Researcher: The target is a DUF4157 domain-containing protein from Chloroflexota: MHRRNLSSRESIEAQLVFGASIAYERVAIIEEVDWPNWVGRIGSWLSRTEAPRNNAVALGNKLYFPKLLLTDNSADPVGSLNDMAWLIHELTHVWQYQHFWLAYLPQVMWAHIRNGSETYNYGLKRGLDGAFERGERLEDFNREQQGEIARHYYCRLKQGQDVSVWLPFIAEFQTSTSSTPL

The starting design is a 67-residue minibinder: QPVDYDSLTDEQKALIKKIVRDFRKTNAEADDDDGDDEQDEREARKLLQFILPNIDPAAIEAVLRSL

This is the structural model for those sequences.
């Protein structure tokens, strides 16, 4: 079990998605703890779905991971991108906590239990394009869909892929509460 | 649908209790300067609400007392 703050690189990379809208110095990362995977197992039992191989839990400003995150491993750049993207997804839950202060996590966990992988599906590029045309905002996606929007934006940005349809939703991550103390 | 704790199997209940014990151990080993026993209990309640959405508060306290 390892407790740490965000690394400088992790903070820099997360700012590409969230800008100054997260108080990054308040984030704690706890790695190599087994109980998040057991939380995933209970969810799978209740939803009658397969248990995820690795499950993380976000509670307030604390992120619990079942493994070490290797977000800057030059020997495995694909794995580093995947771990950083996973961290970005979980940091979306920190963003949700810091901006709303409500215990919103029970609703997300319940939706995950009932819907499995469909809880995360926002429809990718076509889904965002349609949502923009309908005048929908980031708040019209559920909390896990918001995390996937952030994660996929980050991956596409780092891989030099087109991000244009993500930009309106990413702007919402970056502009909220920048003038309000956390 | 709210999850009824009493409808869970013995194996599920045992796993939930193990999760809460291991969560508490994680916090104790972190030796956080914010090591307020009341805050640790609030976080344990939040974890149970995270695992079992809309759980009856009486069931939360019963689980915590059983540990």
């Amino acid at each position: 079990m390892h407790r740490r703050n965000l690394s400088s690189r992790e903070s820099i990379e997360a700012q590409l998605v969230f800008g100054a809208s997260i108080a990054y110095e308040r984030v704690a990362i706890i790695e190599e703890v087994d109980w998040p995977n057991w939380v995933g197992r209970i969810g799978s039992w209740l939803s009658r779905t397969e248990a995820p191989r690795n499950n993380a839990v976000a509670l307030g400003n604390k992120l619990y991971f079942p493994k070490l995150l290797l977000t800057d491993n030059s020997a495995d750049p694909v794995g580093s991108l995947n771990d950083m993207a996973w961290l970005i997804h979980e940091l979306t839950h920190v963003w949700q906590y810091q901006h709303f202060w409500l215990a919103y996590l029970p609703q997300v966990m319940w939706a995950h239990i009932r819907n499995g992988s469909e809880t995360y599906n926002y429809g990718l590029k076509r889904g965002l394009d349609g949502a923009f045309e309908r005048g929908e905002r980031l708040e019209d996606f559920n909390r896990e869909q918001q995390g996937e929007i952030a994660r996929h934006y980050y991956c596409r940005l780092k891989q030099g892929q087109d991000v244009s349809v993500w930009l309106p939703f990413i702007a919402e991550f970056q502009t909220s509460t920048s003038s309000t103390p956390l | 649908q709210p999850v009824d704790y009493d409808s869970l199997t013995d194996e599920q209940k045992a796993l939930i209790k193990k999760i809460v014990r291991d969560f508490r151990k994680t916090n104790a080993e972190a030796d956080d300067d914010d090591g307020d026993d009341e805050q640790d209990e609030r976080e344990a309640r939040k974890l149970l609400q995270f695992i079992l959405p809309n759980i009856d508060p009486a069931a939360i306290e019963a689980v915590l007392r059983s540990l």

How does it sit?

Modeller: Its first helix lays Leu15, Ile16, Ile19 and Phe23 along a hydrophobic target surface that includes Trp35, Trp38, Ile42 and Trp45. Its second helix brings Leu47, Phe50 and Ile51 against the area around target Val39 and Leu59. All structures and binding changes here are computed predictions, not laboratory measurements.

Researcher: What does p.Phe23Glu + p.Ile51Leu do to the binder?

Modeller: Phe23 rests against target Trp35, Leu59 and Tyr64, and Ile51 against target Val39 and Ile42. Predicted affinity falls sharply, and no reliable bound arrangement emerges. Burying a carboxylate among hydrophobic groups is a plausible cause, though the substitutions are not separated.

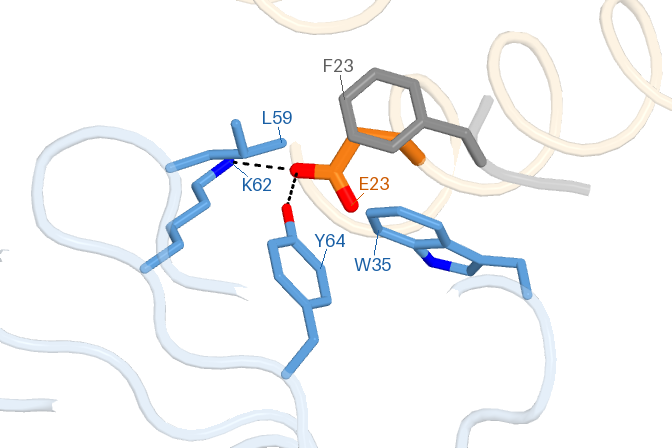
Binder p.Phe23Glu, with the old side chain gray, the new one orange, and target Trp35, Leu59, Lys62 and Tyr64 blue. In every panel, a dashed line is a polar contact in that particular model; some don't hold up in repeat predictions, and the text doesn't count them.

Researcher: And p.Lys18Leu, where the lysine lies against target Trp38?

Modeller: Predicted affinity is lower, and the binder's placement becomes uncertain. Lysine may suit this spot by laying its chain on the ring while its charge stays in water.

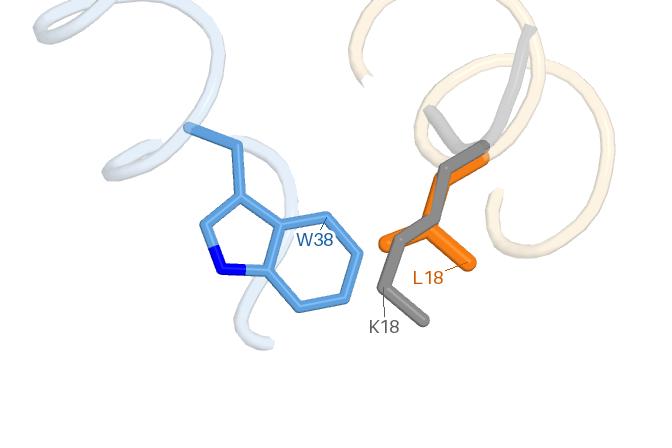
Binder p.Lys18Leu beside target Trp38.

Researcher: What about p.Phe23Arg alone, at target Trp35, Leu59 and Tyr64?

Modeller: It is predicted to impair binding. Arginine keeps Trp35 and Leu59 but loses Tyr64, and binder Ile19 loses target Ile42. A flexible, charged side chain probably fills this hydrophobic site less well.

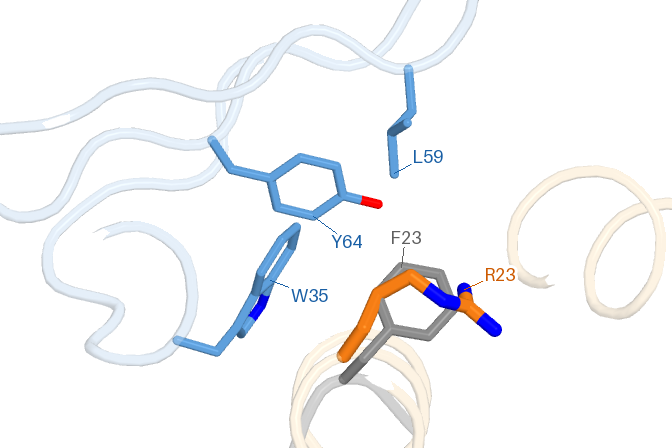
Binder p.Phe23Arg with target Trp35, Leu59 and Tyr64.

Researcher: Binder Pro53, in a loop, touches target Trp110. How does p.Pro53Leu fare?

Modeller: The calculation strongly disfavors it and finds no dependable binding mode. Proline's rigidity may hold the loop in a shape that leucine cannot maintain.

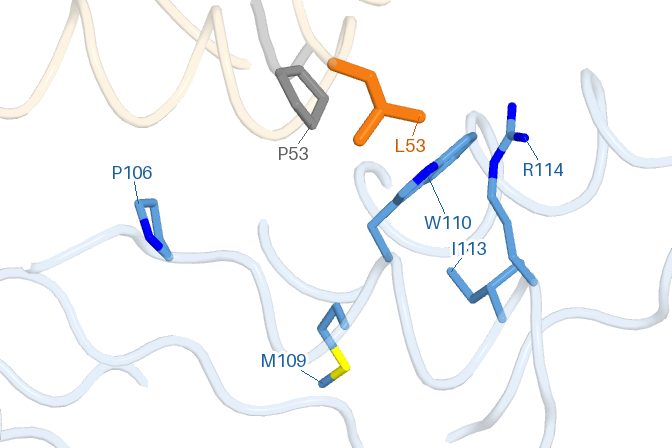
Binder p.Pro53Leu near target Pro106, Met109 and Trp110.

Researcher: Binder Phe50 contacts target Val39, Val57, Leu59 and Met109. What happens with p.Phe50Gln?

Modeller: Predicted affinity rises, and this becomes the working design. Glutamine gives up those hydrophobic contacts and hydrogen-bonds to the backbone of target Ala58. Satisfying a polar group on that strand may be worth more than the ring's packing.

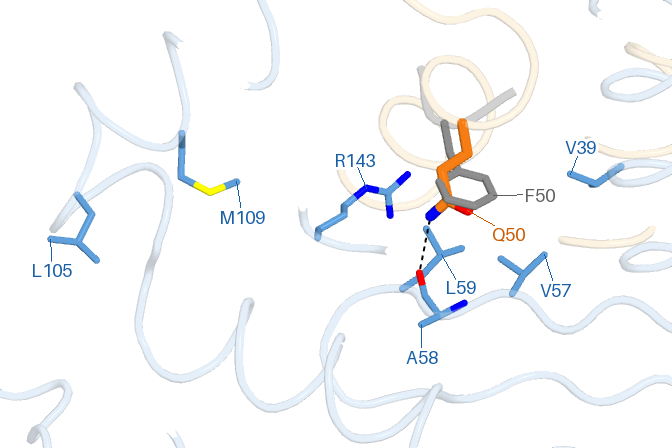
Binder p.Phe50Gln with target Val39, Val57, Ala58, Leu59 and Met109.

Researcher: On that background, what of p.Leu15Lys + p.Lys46Arg + p.Leu47Phe?

Modeller: Leu15 nestles among target Trp38, Ile42 and Trp45, Lys46 grazes target Leu59 and Tyr97, and Leu47 meets target Trp35 and Leu59. The variant is far inferior by the score, with no trustworthy placement. Charge at position 15 or crowding at 47 could be responsible.

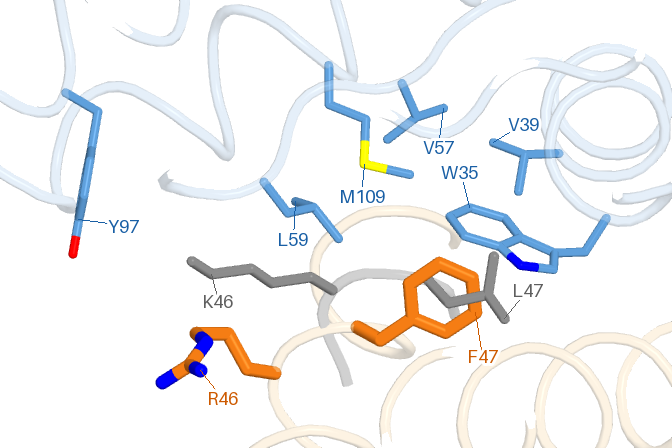
Binder p.Leu47Phe and p.Lys46Arg near target Trp35, Leu59 and Tyr97.

Researcher: And p.Phe23Leu + p.Glu29Arg?

Modeller: Phe23 still meets target Trp35, Leu59 and Tyr64, while Glu29 only brushes target Met1. Predicted affinity is much lower, and the complex is poorly defined. Leucine may underfill the site, or the new arginine may be repelled by target Arg3.

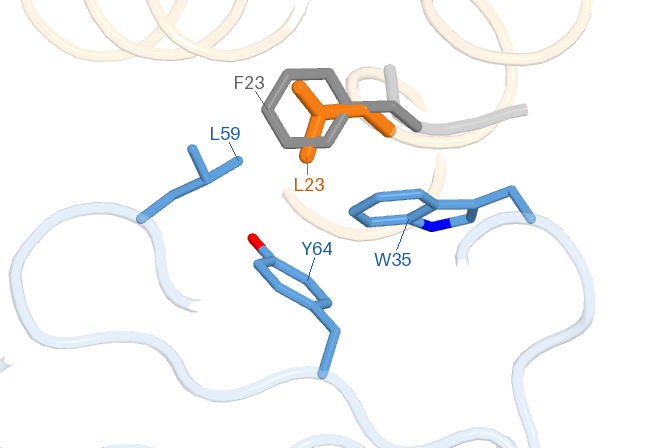
Binder p.Phe23Leu with target Trp35, Leu59 and Tyr64.

Researcher: Val3, in the binder's opening loop, leans on target Leu46. What does p.Val3Met do?

Modeller: Predicted affinity falls. Methionine finds no lasting contact, and binder Ile19 loses target Trp35 and Ile42. Compact valine may help seat the first helix.

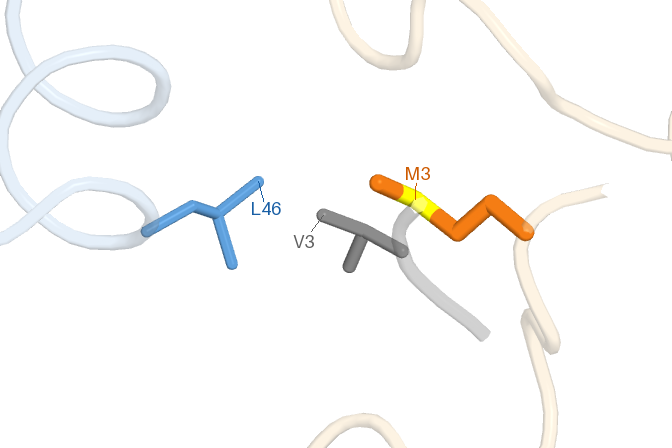
Binder p.Val3Met beside target Leu46.

Researcher: How about p.Phe23Met + p.Ala30Gly?

Modeller: These replace the ring at target Trp35, Leu59 and Tyr64 and the methyl at target Met1 and Arg3. Predicted affinity is essentially unchanged, so the working design stays. Met23 retains only Trp35, Gly30 hardly reaches its partners, and binder Ile19 and Ile51 lose target Ile42. The contacts do not explain why this is tolerated.

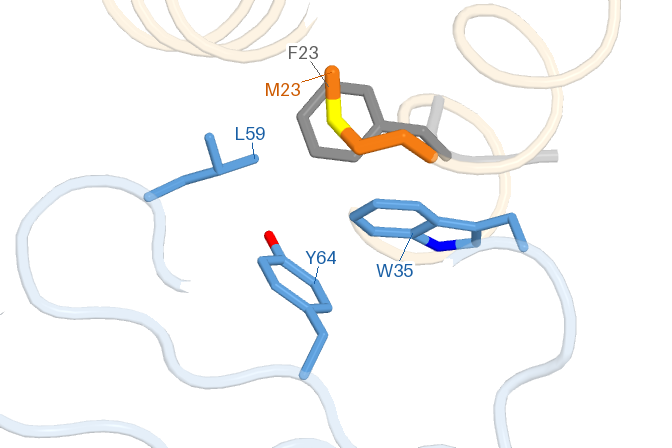
Binder p.Phe23Met with target Trp35, Leu59 and Tyr64.

Researcher: And p.Gln12Val, where the glutamine lies on target Trp45?

Modeller: The calculation has no clear preference, and the substitution is not kept. Valine also touches Trp45, and binder Glu29 gains target Met1. However, binder Leu15 loses Trp45, and Ile16 and Ile19 lose target Ile42, so the changes may cancel.

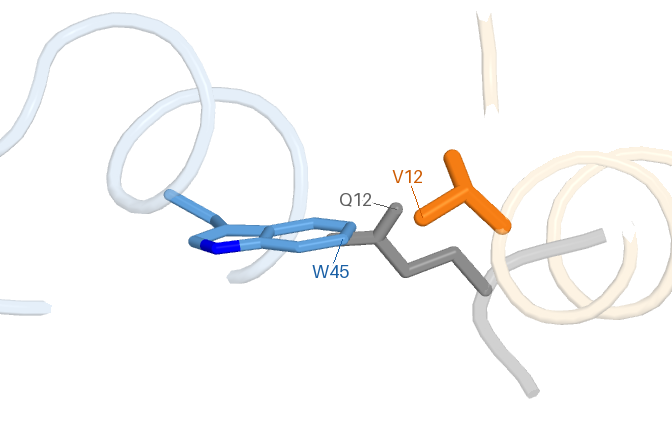
Binder p.Gln12Val beside target Trp45.

Researcher: What about p.Leu15Trp, among target Trp38, Ile42 and Trp45?

Modeller: It is inferior by the score. Tryptophan keeps Trp38 and Ile42 but loses Trp45, and binder Ile51 parts from Ile42. The large ring probably fits awkwardly and shifts the helices.

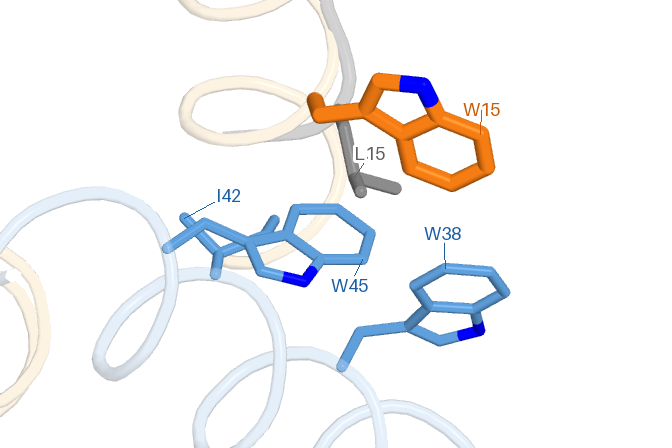
Binder p.Leu15Trp with target Trp38, Ile42 and Trp45.

Researcher: How does p.Gln12Ile + p.Ile16Trp + p.Phe23Tyr compare?

Modeller: On the target, Gln12 touches Trp45, Ile16 touches Ile42, and Phe23 touches Trp35, Leu59 and Tyr64. The combination is predicted to impair binding severely, leaving no credible docking. Bulk at position 16 or a buried hydroxyl at 23 might be the cause, but neither is isolated.

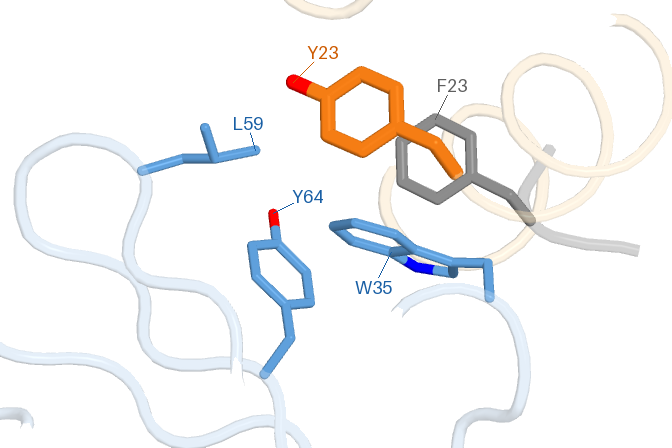
Binder p.Phe23Tyr with target Trp35, Leu59 and Tyr64.

Researcher: And p.Gln39Trp + p.Ile51Trp?

Modeller: Binder Gln39 has no consistent target partner, while Ile51 sits against target Val39 and Ile42. Predicted affinity falls steeply, and the binder cannot be placed reliably. Tryptophan may be too large for position 51, although the other substitution could contribute.

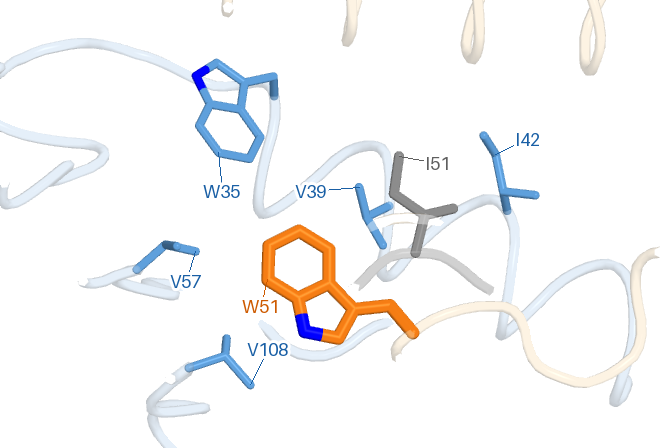
Binder p.Ile51Trp near target Trp35, Val39, Ile42 and Val57.

Researcher: Binder Leu8 only skims target Leu46. What does p.Leu8Gln do?

Modeller: It is disfavored by the calculation. Glutamine skims Leu46 too, but binder Ile16 loses target Ile42. Salt bridges also rearrange: binder Asp31 replaces Asp32 at target Arg3, and binder Asp31 and Asp40 gain target Lys62. Leucine may support the binder's own fold, a role that new salt bridges would not replace.

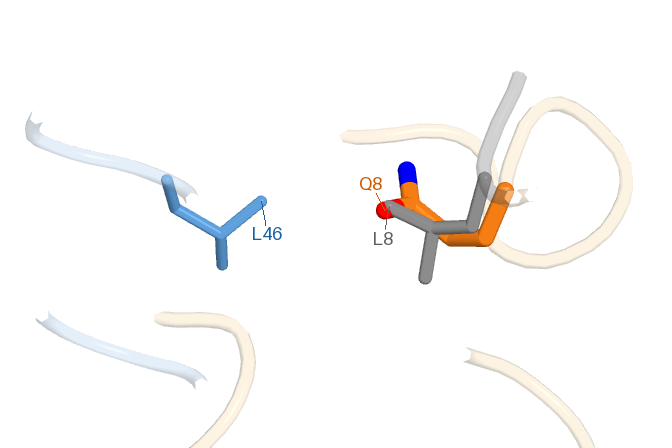
Binder p.Leu8Gln beside target Leu46.

Researcher: What about p.Asp22Glu + p.Ala30Leu?

Modeller: Asp22 touches target Trp35, and Ala30 touches target Met1 and Arg3. The pair is predicted to improve binding and joins the working design. Glu22 adds target Trp38, and Leu30 adds target Ile30. Longer side chains plausibly cover more surface, though neither earns the credit alone. Elsewhere, binder Glu11, Leu15 and Glu29 gain target Trp45, Arg41 and Met1 respectively, while Val3 loses target Leu46 and Ile19 loses target Trp35 and Ile42.

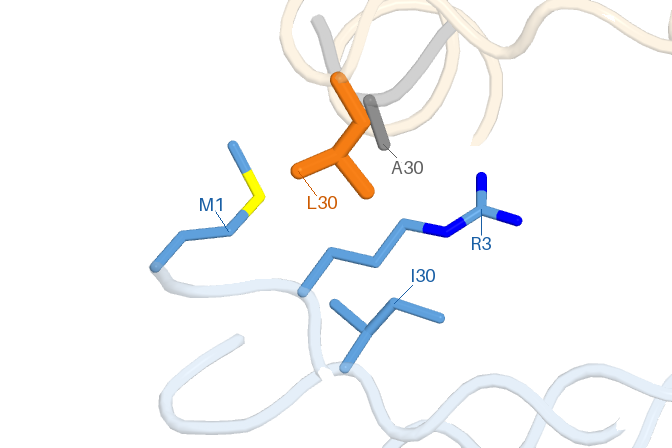
Binder p.Ala30Leu with target Met1, Arg3 and Ile30.

Researcher: And p.Gln12Val + p.Ile16Thr + p.Ile19Thr?

Modeller: On the target, Gln12 meets Trp45, Ile16 meets Ile42, and Ile19 now meets Trp38 and Val39. Predicted affinity is higher, and all three are kept. Val12 stays on Trp45, Thr16 only grazes Ile42, and Thr19 switches to target Trp35. Smaller side chains may let the helix settle against the tryptophans. Val12 alone made little difference earlier, which points toward the threonines or the combination, though the background has changed.

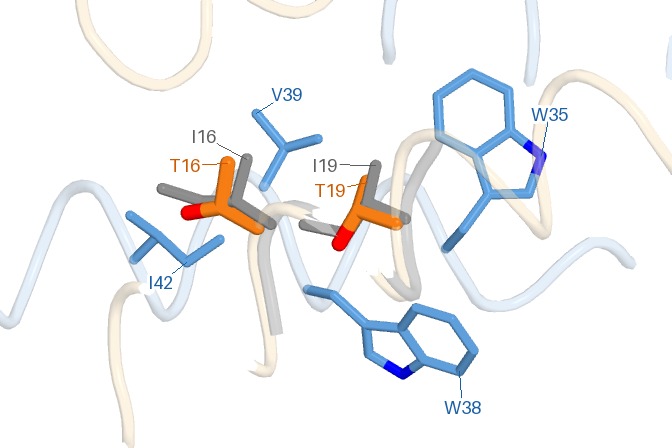
Binder p.Ile19Thr and p.Ile16Thr with target Trp35, Trp38, Val39 and Ile42.

Researcher: Which design comes out best overall?

Modeller: The one carrying p.Gln12Val + p.Ile16Thr + p.Ile19Thr + p.Asp22Glu + p.Ala30Leu + p.Phe50Gln. Its predicted affinity is far higher than the starting design's, and its interface is modelled with confidence. Its sequence is: QPVDYDSLTDEVKALTKKTVREFRKTNAELDDDDGDDEQDEREARKLLQQILPNIDPAAIEAVLRSL

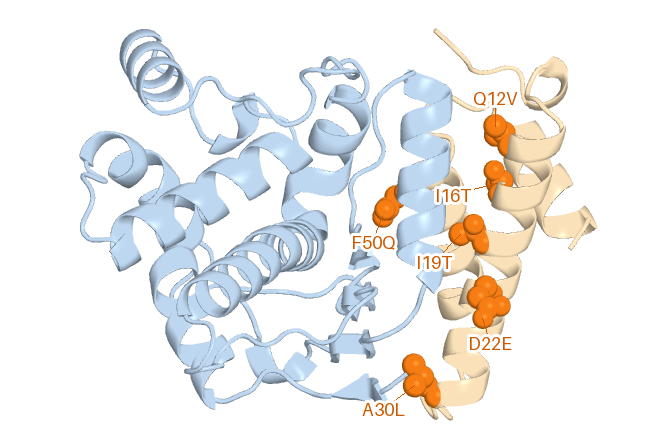
The final complex, with the target pale blue, the binder pale orange, and side chains that differ from the start as orange spheres.

Researcher: So what does this target want from a binder?

Modeller: The predictions favor a hydrophobic core of well-fitted side chains: Leu15 among target Trp38, Ile42 and Trp45, Phe23 against target Trp35, Leu59 and Tyr64, and aliphatic Leu47 and Ile51 alongside. Methionine is tolerated at position 23 in one paired variant.

Around that core, they favor glutamine at binder position 50, bonding to the backbone of target Ala58. As groups, they favor small branched residues at 12, 16 and 19, and longer reach from Glu22 and Leu30. In the final model, binder Thr26 and Asn27 hydrogen-bond to target Trp35 and Tyr64, while acidic Asp32 and Glu43 meet the target's basic patch of Arg3 and Lys62.

They disfavor arginine at 23, tryptophan at 15, and the replacements tried for binder Val3, Leu8, Lys18 and Pro53. Combinations that put charge or much extra bulk into the core are strongly disfavored, although the blame cannot be assigned to any one substitution.